Nanobody mutations at the surface of a macro domain

The target is a macro domain-containing protein, and the sequence used may be one domain of it. The binding site combines a strand, the loop and short helical segments that precede it, and a neighboring helix.

Target sequence: MLKMKTGNLIDAAKAGEVTVIAHCCNCMCNMGAGIAPQIKRAFPYAYAADLDTMAGDQSKLGCFSLGVPDEQSDPLVYNLYGQYRYGYNAKGRQLDYDALYDALIAMANDLLLRDQKCKIGLPMIGAGHAGGNWAIIQVMIEETLVKTGHDVTIYKL

Starting nanobody (VHH) sequence: EVQLLESGGGEVQPGGSLRLSCAASGFTISDYTMSWYRQAPGKQREWVSIIFPGGRTSYAESVKGRFTISRDNAKNTLYLQMSSLRAEDTAVYYCARPKGKGLWSVNEKNYDYWGQGTLVTVKP

The two are predicted to dock like this:
Amino acid sequence: MLKMKTGNLIDAAKAGEVTVIAHCCNCMCNMGAGIAPQIKRAFPYAYAADLDTMAGDQSKLGCFSLGVPDEQSDPLVYNLYGQYRYGYNAKGRQLDYDALYDALIAMANDLLLRDQKCKIGLPMIGAGHAGGNWAIIQVMIEETLVKTGHDVTIYKL
Amino acid sequence: EVQLLESGGGEVQPGGSLRLSCAASGFTISDYTMSWYRQAPGKQREWVSIIFPGGRTSYAESVKGRFTISRDNAKNTLYLQMSSLRAEDTAVYYCARPKGKGLWSVNEKNYDYWGQGTLVTVKP
Repeated sequence: MLKMKTGNLIDAAKAGEVTVIAHCCNCMCNMGAGIAPQIKRAFPYAYAADLDTMAGDQSKLGCFSLGVPDEQSDPLVYNLYGQYRYGYNAKGRQLDYDALYDALIAMANDLLLRDQKCKIGLPMIGAGHAGGNWAIIQVMIEETLVKTGHDVTIYKL
Repeated sequence: EVQLLESGGGEVQPGGSLRLSCAASGFTISDYTMSWYRQAPGKQREWVSIIFPGGRTSYAESVKGRFTISRDNAKNTLYLQMSSLRAEDTAVYYCARPKGKGLWSVNEKNYDYWGQGTLVTVKP
């Protein structure tokens, strides 16, 4: 259902342990902090999907963009727009709980269209530099992705 | 079967207004991200506007402030209200549904259902 694992999410996805990954993404089309640079390097189609949006557009909050790989062995990558900006100096906490929850709902509904139980890998979304409370975020994940029948593994280093 | 049918196109003077409609069938329009696109003669199809299931909207810079995307859930219909029309707005206008329900994308490759289009001509 939901489990925690010590390990690198990127390595796990490349090894085929998970087929879908997601991360909390800013709305500025800048994958420069947290896990985002690693996703950009490992799965450049994820950043290409982010670039297919409007940088700085607040309508992105609560939505996602989706990196679809050319190779079936590579993961789907959901860019979840759960924060507007990046960096620690904006308003203290960058994470928008309502936006992250809405994006997780949108992701769960999108996965339903694929009609498959998925092995989903996540970092500790929103809890690092975004300043979110992990206990709250974990409940959001449980109520969205786990409740809709997916196996979710949280990877932490 | 998913179908999209645009209507409301026609000729208009510069500075005029038109409202385009896109009747959807085979799915509930309010569950999906929906976009308007346009294609001027000899040019590539370009994104115009997008609306999400929660009602958030966004616009291409060239139409921001002049165009309004909306929908009527009871009629299962998408709209584009166009005002302050200019000659460069002359194009065939298409509505489109993407592959995902909450997907944010301006890339037409992420849209798998398209209408046949309705022509808007803004006189010189």

Residues are numbered sequentially along each chain, not by an antibody scheme. All structures and outcomes are computational predictions, untested by experiment.

In the starting design, the binder's CDR3 lies against the target strand C63–L66 and reaches target D52–M54. CDR2 meets the target around D57–C63, and framework W47 rests on target M54. Each mutant is made from and compared with the reference, the best design so far. Mutations are always in the binder.

1. R56L replaces a CDR2 arginine that lies against target S59, hydrogen-bonds to the backbone of target L61 and forms a salt bridge with target D102. The mutation is predicted to destabilize the complex strongly, and the binder cannot be placed reliably. Leucine probably lacks the reach and polar tip that suit this surface.

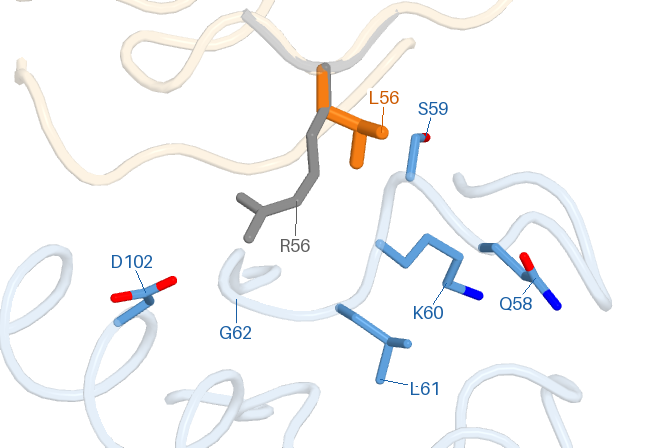
R56L overlaid on the reference pose, with the old side chain in gray, the new one in orange, and target Q58–G62 and D102 in blue. The close-ups each come from a single predicted structure, whose polar contacts are dashed; the text goes by what most predictions agree on, which may be fewer bonds.

2. K101R exchanges a CDR3 lysine that only grazes N109, D110 and L113 on the target helix. The change is predicted to stabilize the complex, and this mutant becomes the reference. R101 settles against target N109. Since the charge is unchanged, the gain may come from the broader contact surface of the guanidinium group.

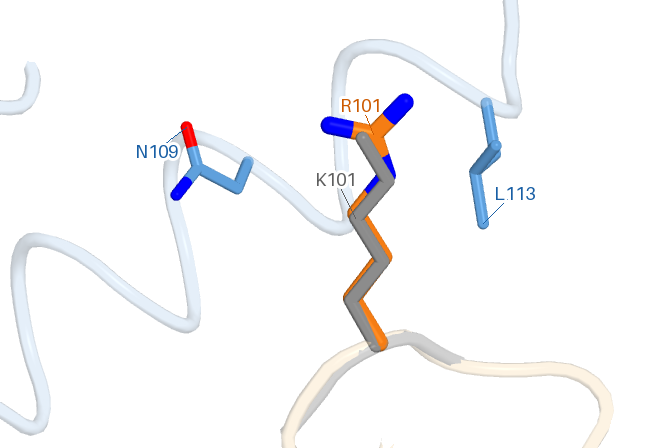
K101R beside target N109 and L113.

3. R56I alters the CDR2 arginine, which now contacts target S59 and hydrogen-bonds to the backbone of target Q58. Strong destabilization is predicted, with no dependable binding arrangement. This reference lacks the salt bridge, so the shared weakness of isoleucine and leucine is more likely a general loss of length and polarity.

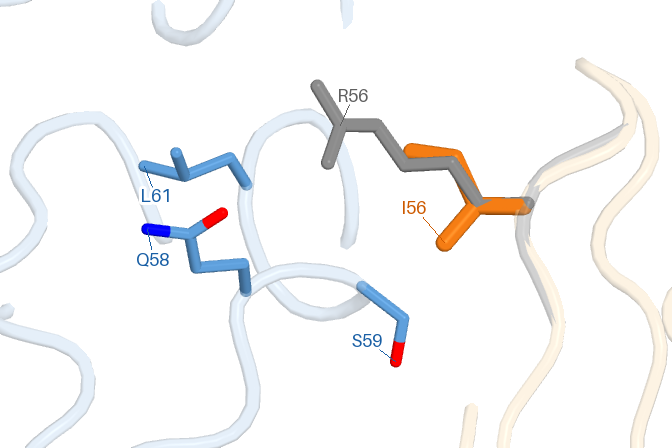
R56I overlaid on the reference pose, with target Q58, S59 and L61.

4. R56L and W104N are combined. R56 touches target Q58 and S59, while W104 in CDR3 nestles among target T53, M54, K60 and C63, hydrogen-bonds to S59 and pairs its backbone with that of F64. Together they are predicted to destabilize the complex severely, leaving the binder's position uncertain. R56L was already damaging alone, so the share due to the smaller asparagine is unknown.

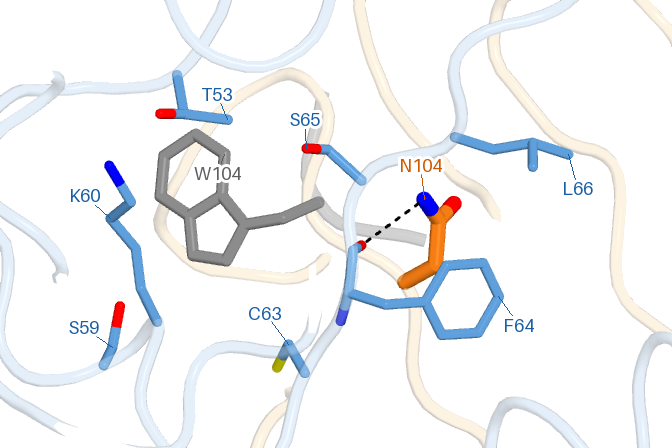
W104N with target T53, S59, K60 and C63–L66.

5. G102Y adds an aromatic side chain at a CDR3 glycine that lightly brushes target C63 and F64. The predicted complex is much less stable, although Y102 makes contact with target F64 and A106. The added packing does not explain the loss. Glycine may allow a backbone shape or close approach that larger residues cannot.

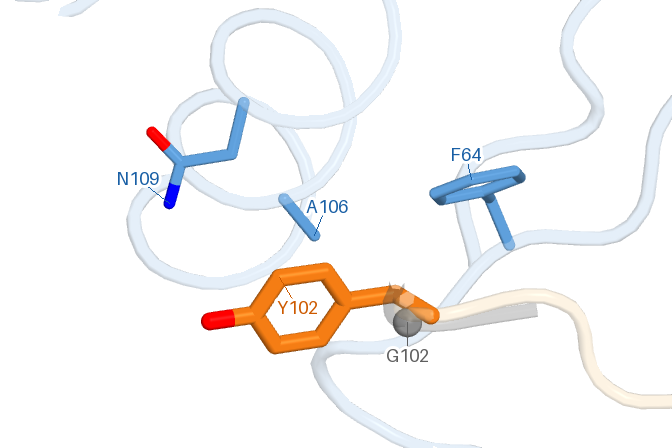
G102Y near target F64, A106 and N109.

6. V106H changes a CDR3 valine whose backbone hydrogen-bonds to the backbone of target D52. Histidine is predicted to destabilize the complex greatly, and no well-defined pose emerges. Its rigid ring may fit poorly so near the main chain, but there are no reliable contacts to support this.

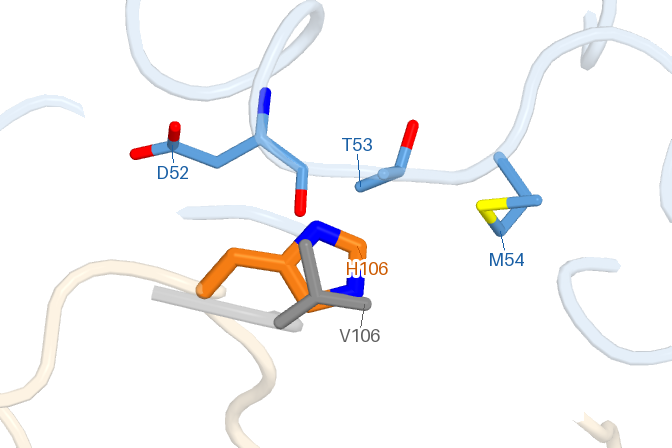
V106H overlaid on the reference pose, with target D52, T53 and M54.

7. G102M and V106S replace the glycine beside target C63 and F64 and the valine paired with target D52. A large destabilization is predicted, and the binder shifts. M102 touches target C63 and A106 and makes a backbone hydrogen bond with F64, while S106 keeps the backbone pairing with target D52 and adds a second bond there. The effects cannot be separated, though the result agrees with a preference for glycine at binder position 102.

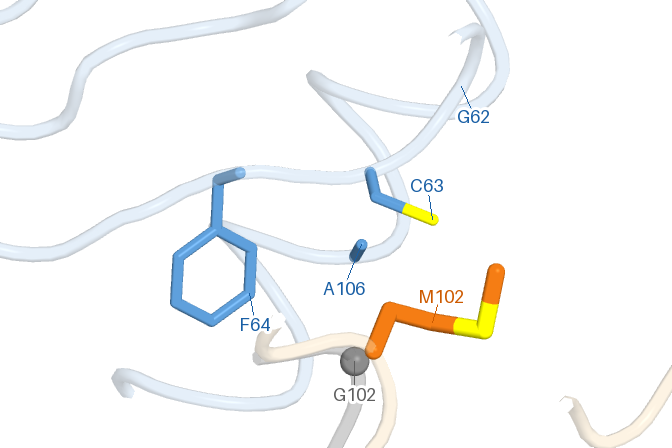
G102M with target G62, C63, F64 and A106.

8. W104F substitutes phenylalanine for the tryptophan that sits among target T53, M54, K60 and C63 and bonds to S59 and F64. This is predicted to destabilize the complex sharply, with no trustworthy placement of the binder. Aromatic character alone seems insufficient, as phenylalanine offers less surface and no ring NH to donate a hydrogen bond.

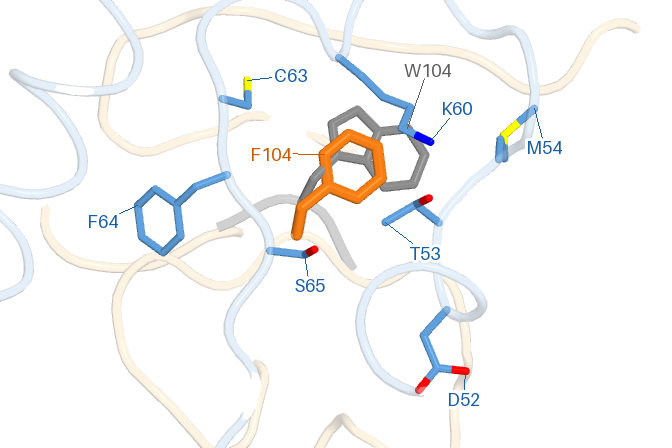
W104F with target D52–M54, K60 and C63–S65.

9. T57L and N107K change a CDR2 threonine that skims target S59 and a CDR3 asparagine that touches and hydrogen-bonds to target D52. The modelled complex is far less stable. L57 remains marginal, and K107 contacts D52 without the hydrogen bond. Binder R56, R101 and V106 gain contacts with target L61, L113 and M54, respectively, but these do not compensate. A well-placed amide may serve D52 better than an opposite charge, although T57L could also contribute.

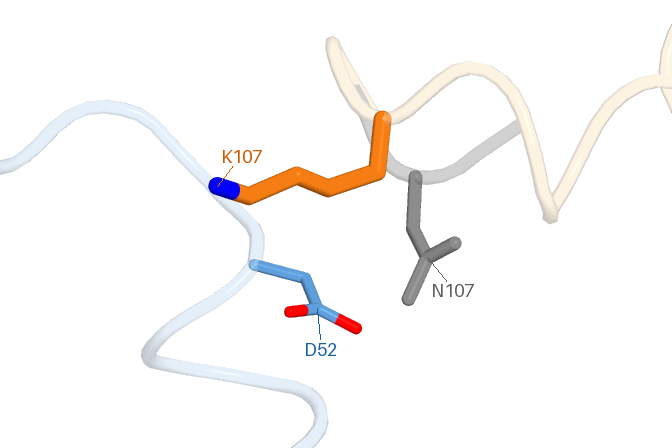
N107K beside target D52.

10. S58Y replaces the CDR2 serine that hydrogen-bonds to target D57. The mutation is predicted to destabilize the complex heavily, and the binding geometry becomes uncertain. Tyrosine also has a hydroxyl, but carries it on a bulky ring, probably too far out to preserve this short-range bond.

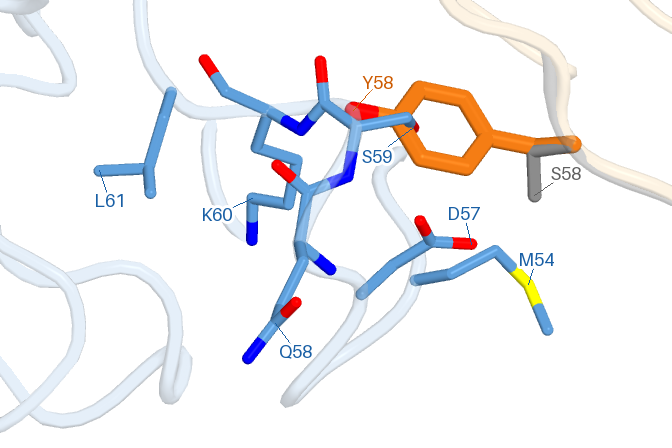
S58Y overlaid on the reference pose, with target M54 and D57–L61.

11. R56H and W104Q alter the arginine at target Q58 and S59 and the tryptophan between the target's T53–M54 loop and its strand. The prediction is a strongly destabilized complex with a shifted pose. H56 moves to target M54 and D57, while Q104 retains target T53, K60, C63 and F64 but loses M54 and S59. Binder W47, F52 and S58 lose their original contacts, F52 and S58 now meet target M54, and binder K99 reaches target L113. The two smaller residues apparently cannot hold the original orientation, though neither is tested alone.

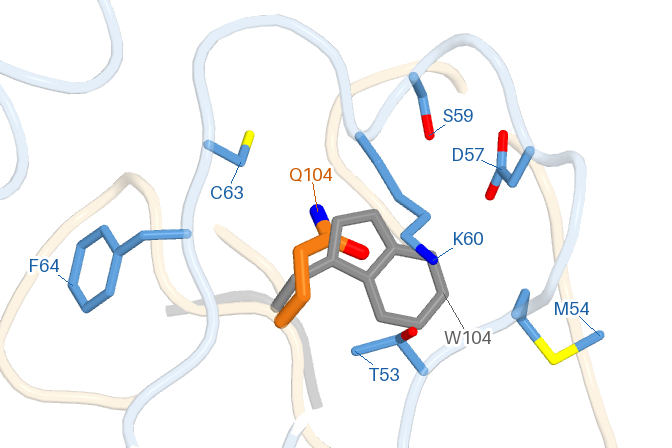
W104Q with target T53, M54, D57, S59, K60, C63 and F64.

12. P98A removes a CDR3 proline that has no consistent contact with the target. It is predicted to stabilize the complex and joins K101R in the reference. A98 makes no steady contact either, but binder G102 regains a backbone hydrogen bond with target F64 that was present in the starting design. Releasing the proline's constraint may let the loop align better with the strand.

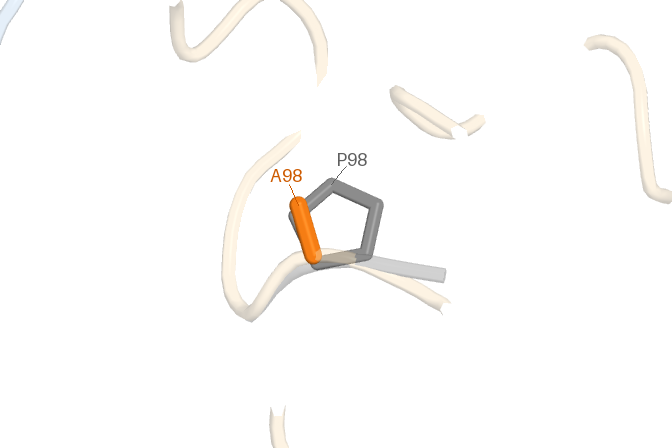
P98A, with no target residue close enough to be drawn.

13. W104F is now made in the A98 background, where the tryptophan still contacts target T53, M54, S59, K60, C63 and F64. The mutation is predicted to destabilize the complex, by a smaller margin than in mutant 8. F104 keeps target T53, M54 and K60 and the backbone bond to F64, and the backbone of binder T57 gains a bond to target S59. The ring itself loses C63 and S59, which suggests that the indole's size and NH both matter.

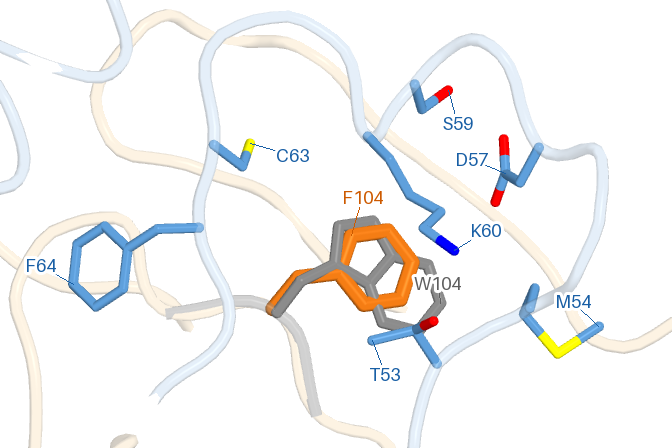
W104F among target T53, M54, D57, S59, K60, C63 and F64.

14. V106R places a long, charged side chain where valine pairs its backbone with target D52. Predicted stability is essentially unchanged, and the reference stays. R106 preserves the pairing, hydrogen-bonds to the backbone of target T53 and lies along M54. The cost of ordering and desolvating arginine may offset these gains. Its tolerance also argues that size alone does not explain the histidine result.

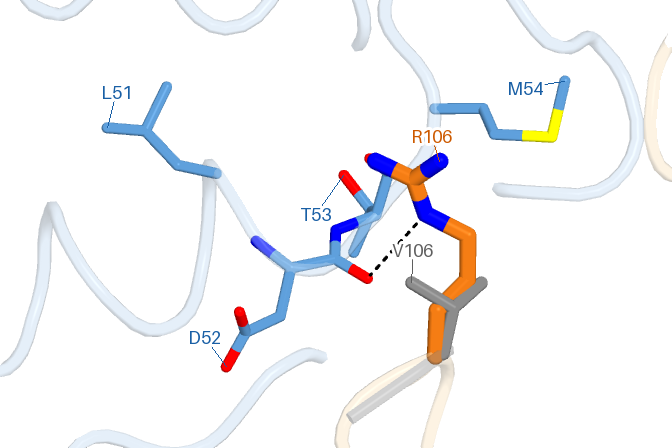
V106R with target L51–M54.

15. G100L replaces a CDR3 glycine in faint contact with target D110 and L113. Leucine here is predicted to destabilize the complex greatly. L100 presses against target L66 and D110, while binder R101 loses its contact with target N109 and a backbone hydrogen bond to D110. The added bulk probably disturbs the loop's fit against the helix.

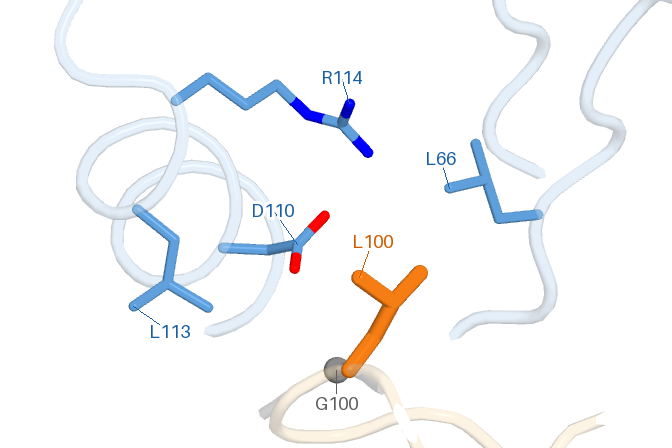
G100L near target L66, D110, L113 and R114.

16. R101P and V106R are paired. In the reference, R101 rests on target N109 and L113 and bonds through its backbone to D110, while V106 pairs with target D52. The complex is predicted to be about as stable as before, so neither mutation is kept. P101 touches only target L113, and R106 bonds to the backbone of target L51, D52 and T53 and contacts M54. Because V106R alone is neutral, the contacts of R101 appear dispensable here, unless the extra bonds from R106 mask their loss.

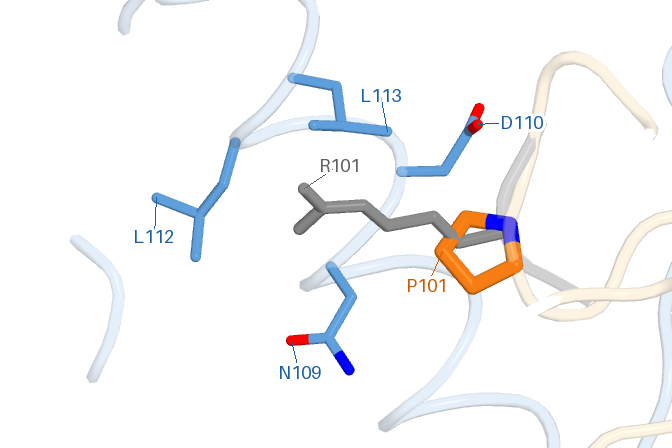
R101P with target N109, D110, L112 and L113.

17. F52I and V106R change the CDR2 phenylalanine that rests on target C63 and the valine paired with target D52. The combination is predicted to stabilize the complex and becomes the reference. I52 keeps the C63 contact, R106 repeats its contacts from mutant 14, and binder R101 loses those with target N109 and D110. Since V106R alone is neutral, the gain probably involves F52I, by itself or together with R106. A compact aliphatic group may fit better against C63, but the contacts do not show why.

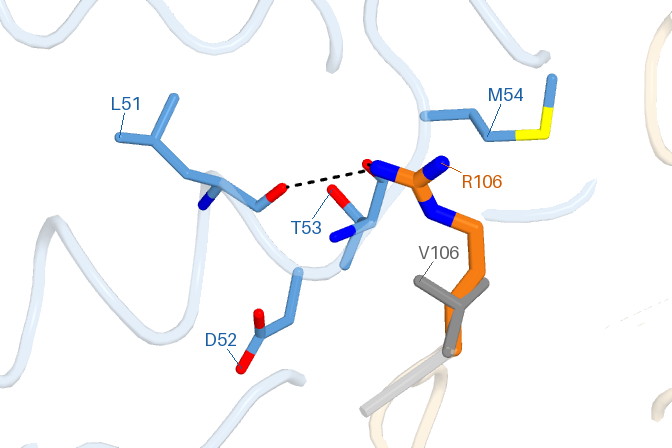
V106R beside target L51, D52, T53 and M54.

The best design overall is mutant 17, carrying F52I, P98A, K101R and V106R. It is predicted to form a far more stable complex than the starting design, and its interface is modelled with confidence.

Final sequence: EVQLLESGGGEVQPGGSLRLSCAASGFTISDYTMSWYRQAPGKQREWVSIIIPGGRTSYAESVKGRFTISRDNAKNTLYLQMSSLRAEDTAVYYCARAKGRGLWSRNEKNYDYWGQGTLVTVKP

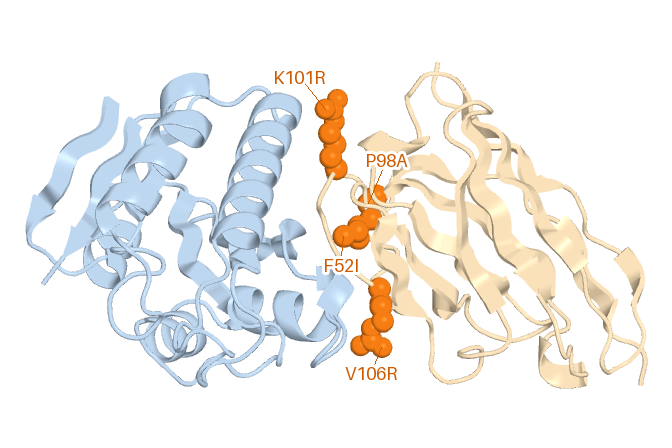
The whole final complex, with the target in pale blue, the binder in pale orange and side chains that differ from the start as orange spheres.

For this target, the predictions favor a CDR3 that binds through its main chain, with binder positions 102 and 104 paired to target F64 and position 106 to target D52. The central side chain is binder W104, whose indole combines broad packing with a hydrogen bond to target S59. Hydrophobic support comes from binder L103 on target F64 and S65, I52 on target C63, and W47 on target M54. The favored polar residues are a long arginine at binder position 56 beside target S59, a small serine at 58 for target D57 and, less certainly, asparagine at 107 for target D52.

Elsewhere in the binder, the predictions prefer alanine to proline at 98 and arginine to lysine at 101, although proline at 101 is tolerated alongside R106. Position 106 accepts valine or arginine but not histidine. The changes to avoid are aliphatic residues at 56, a bulky ring at 58, smaller replacements for W104, and large side chains at G100 or G102, which are predicted to destabilize the complex even when they add contacts.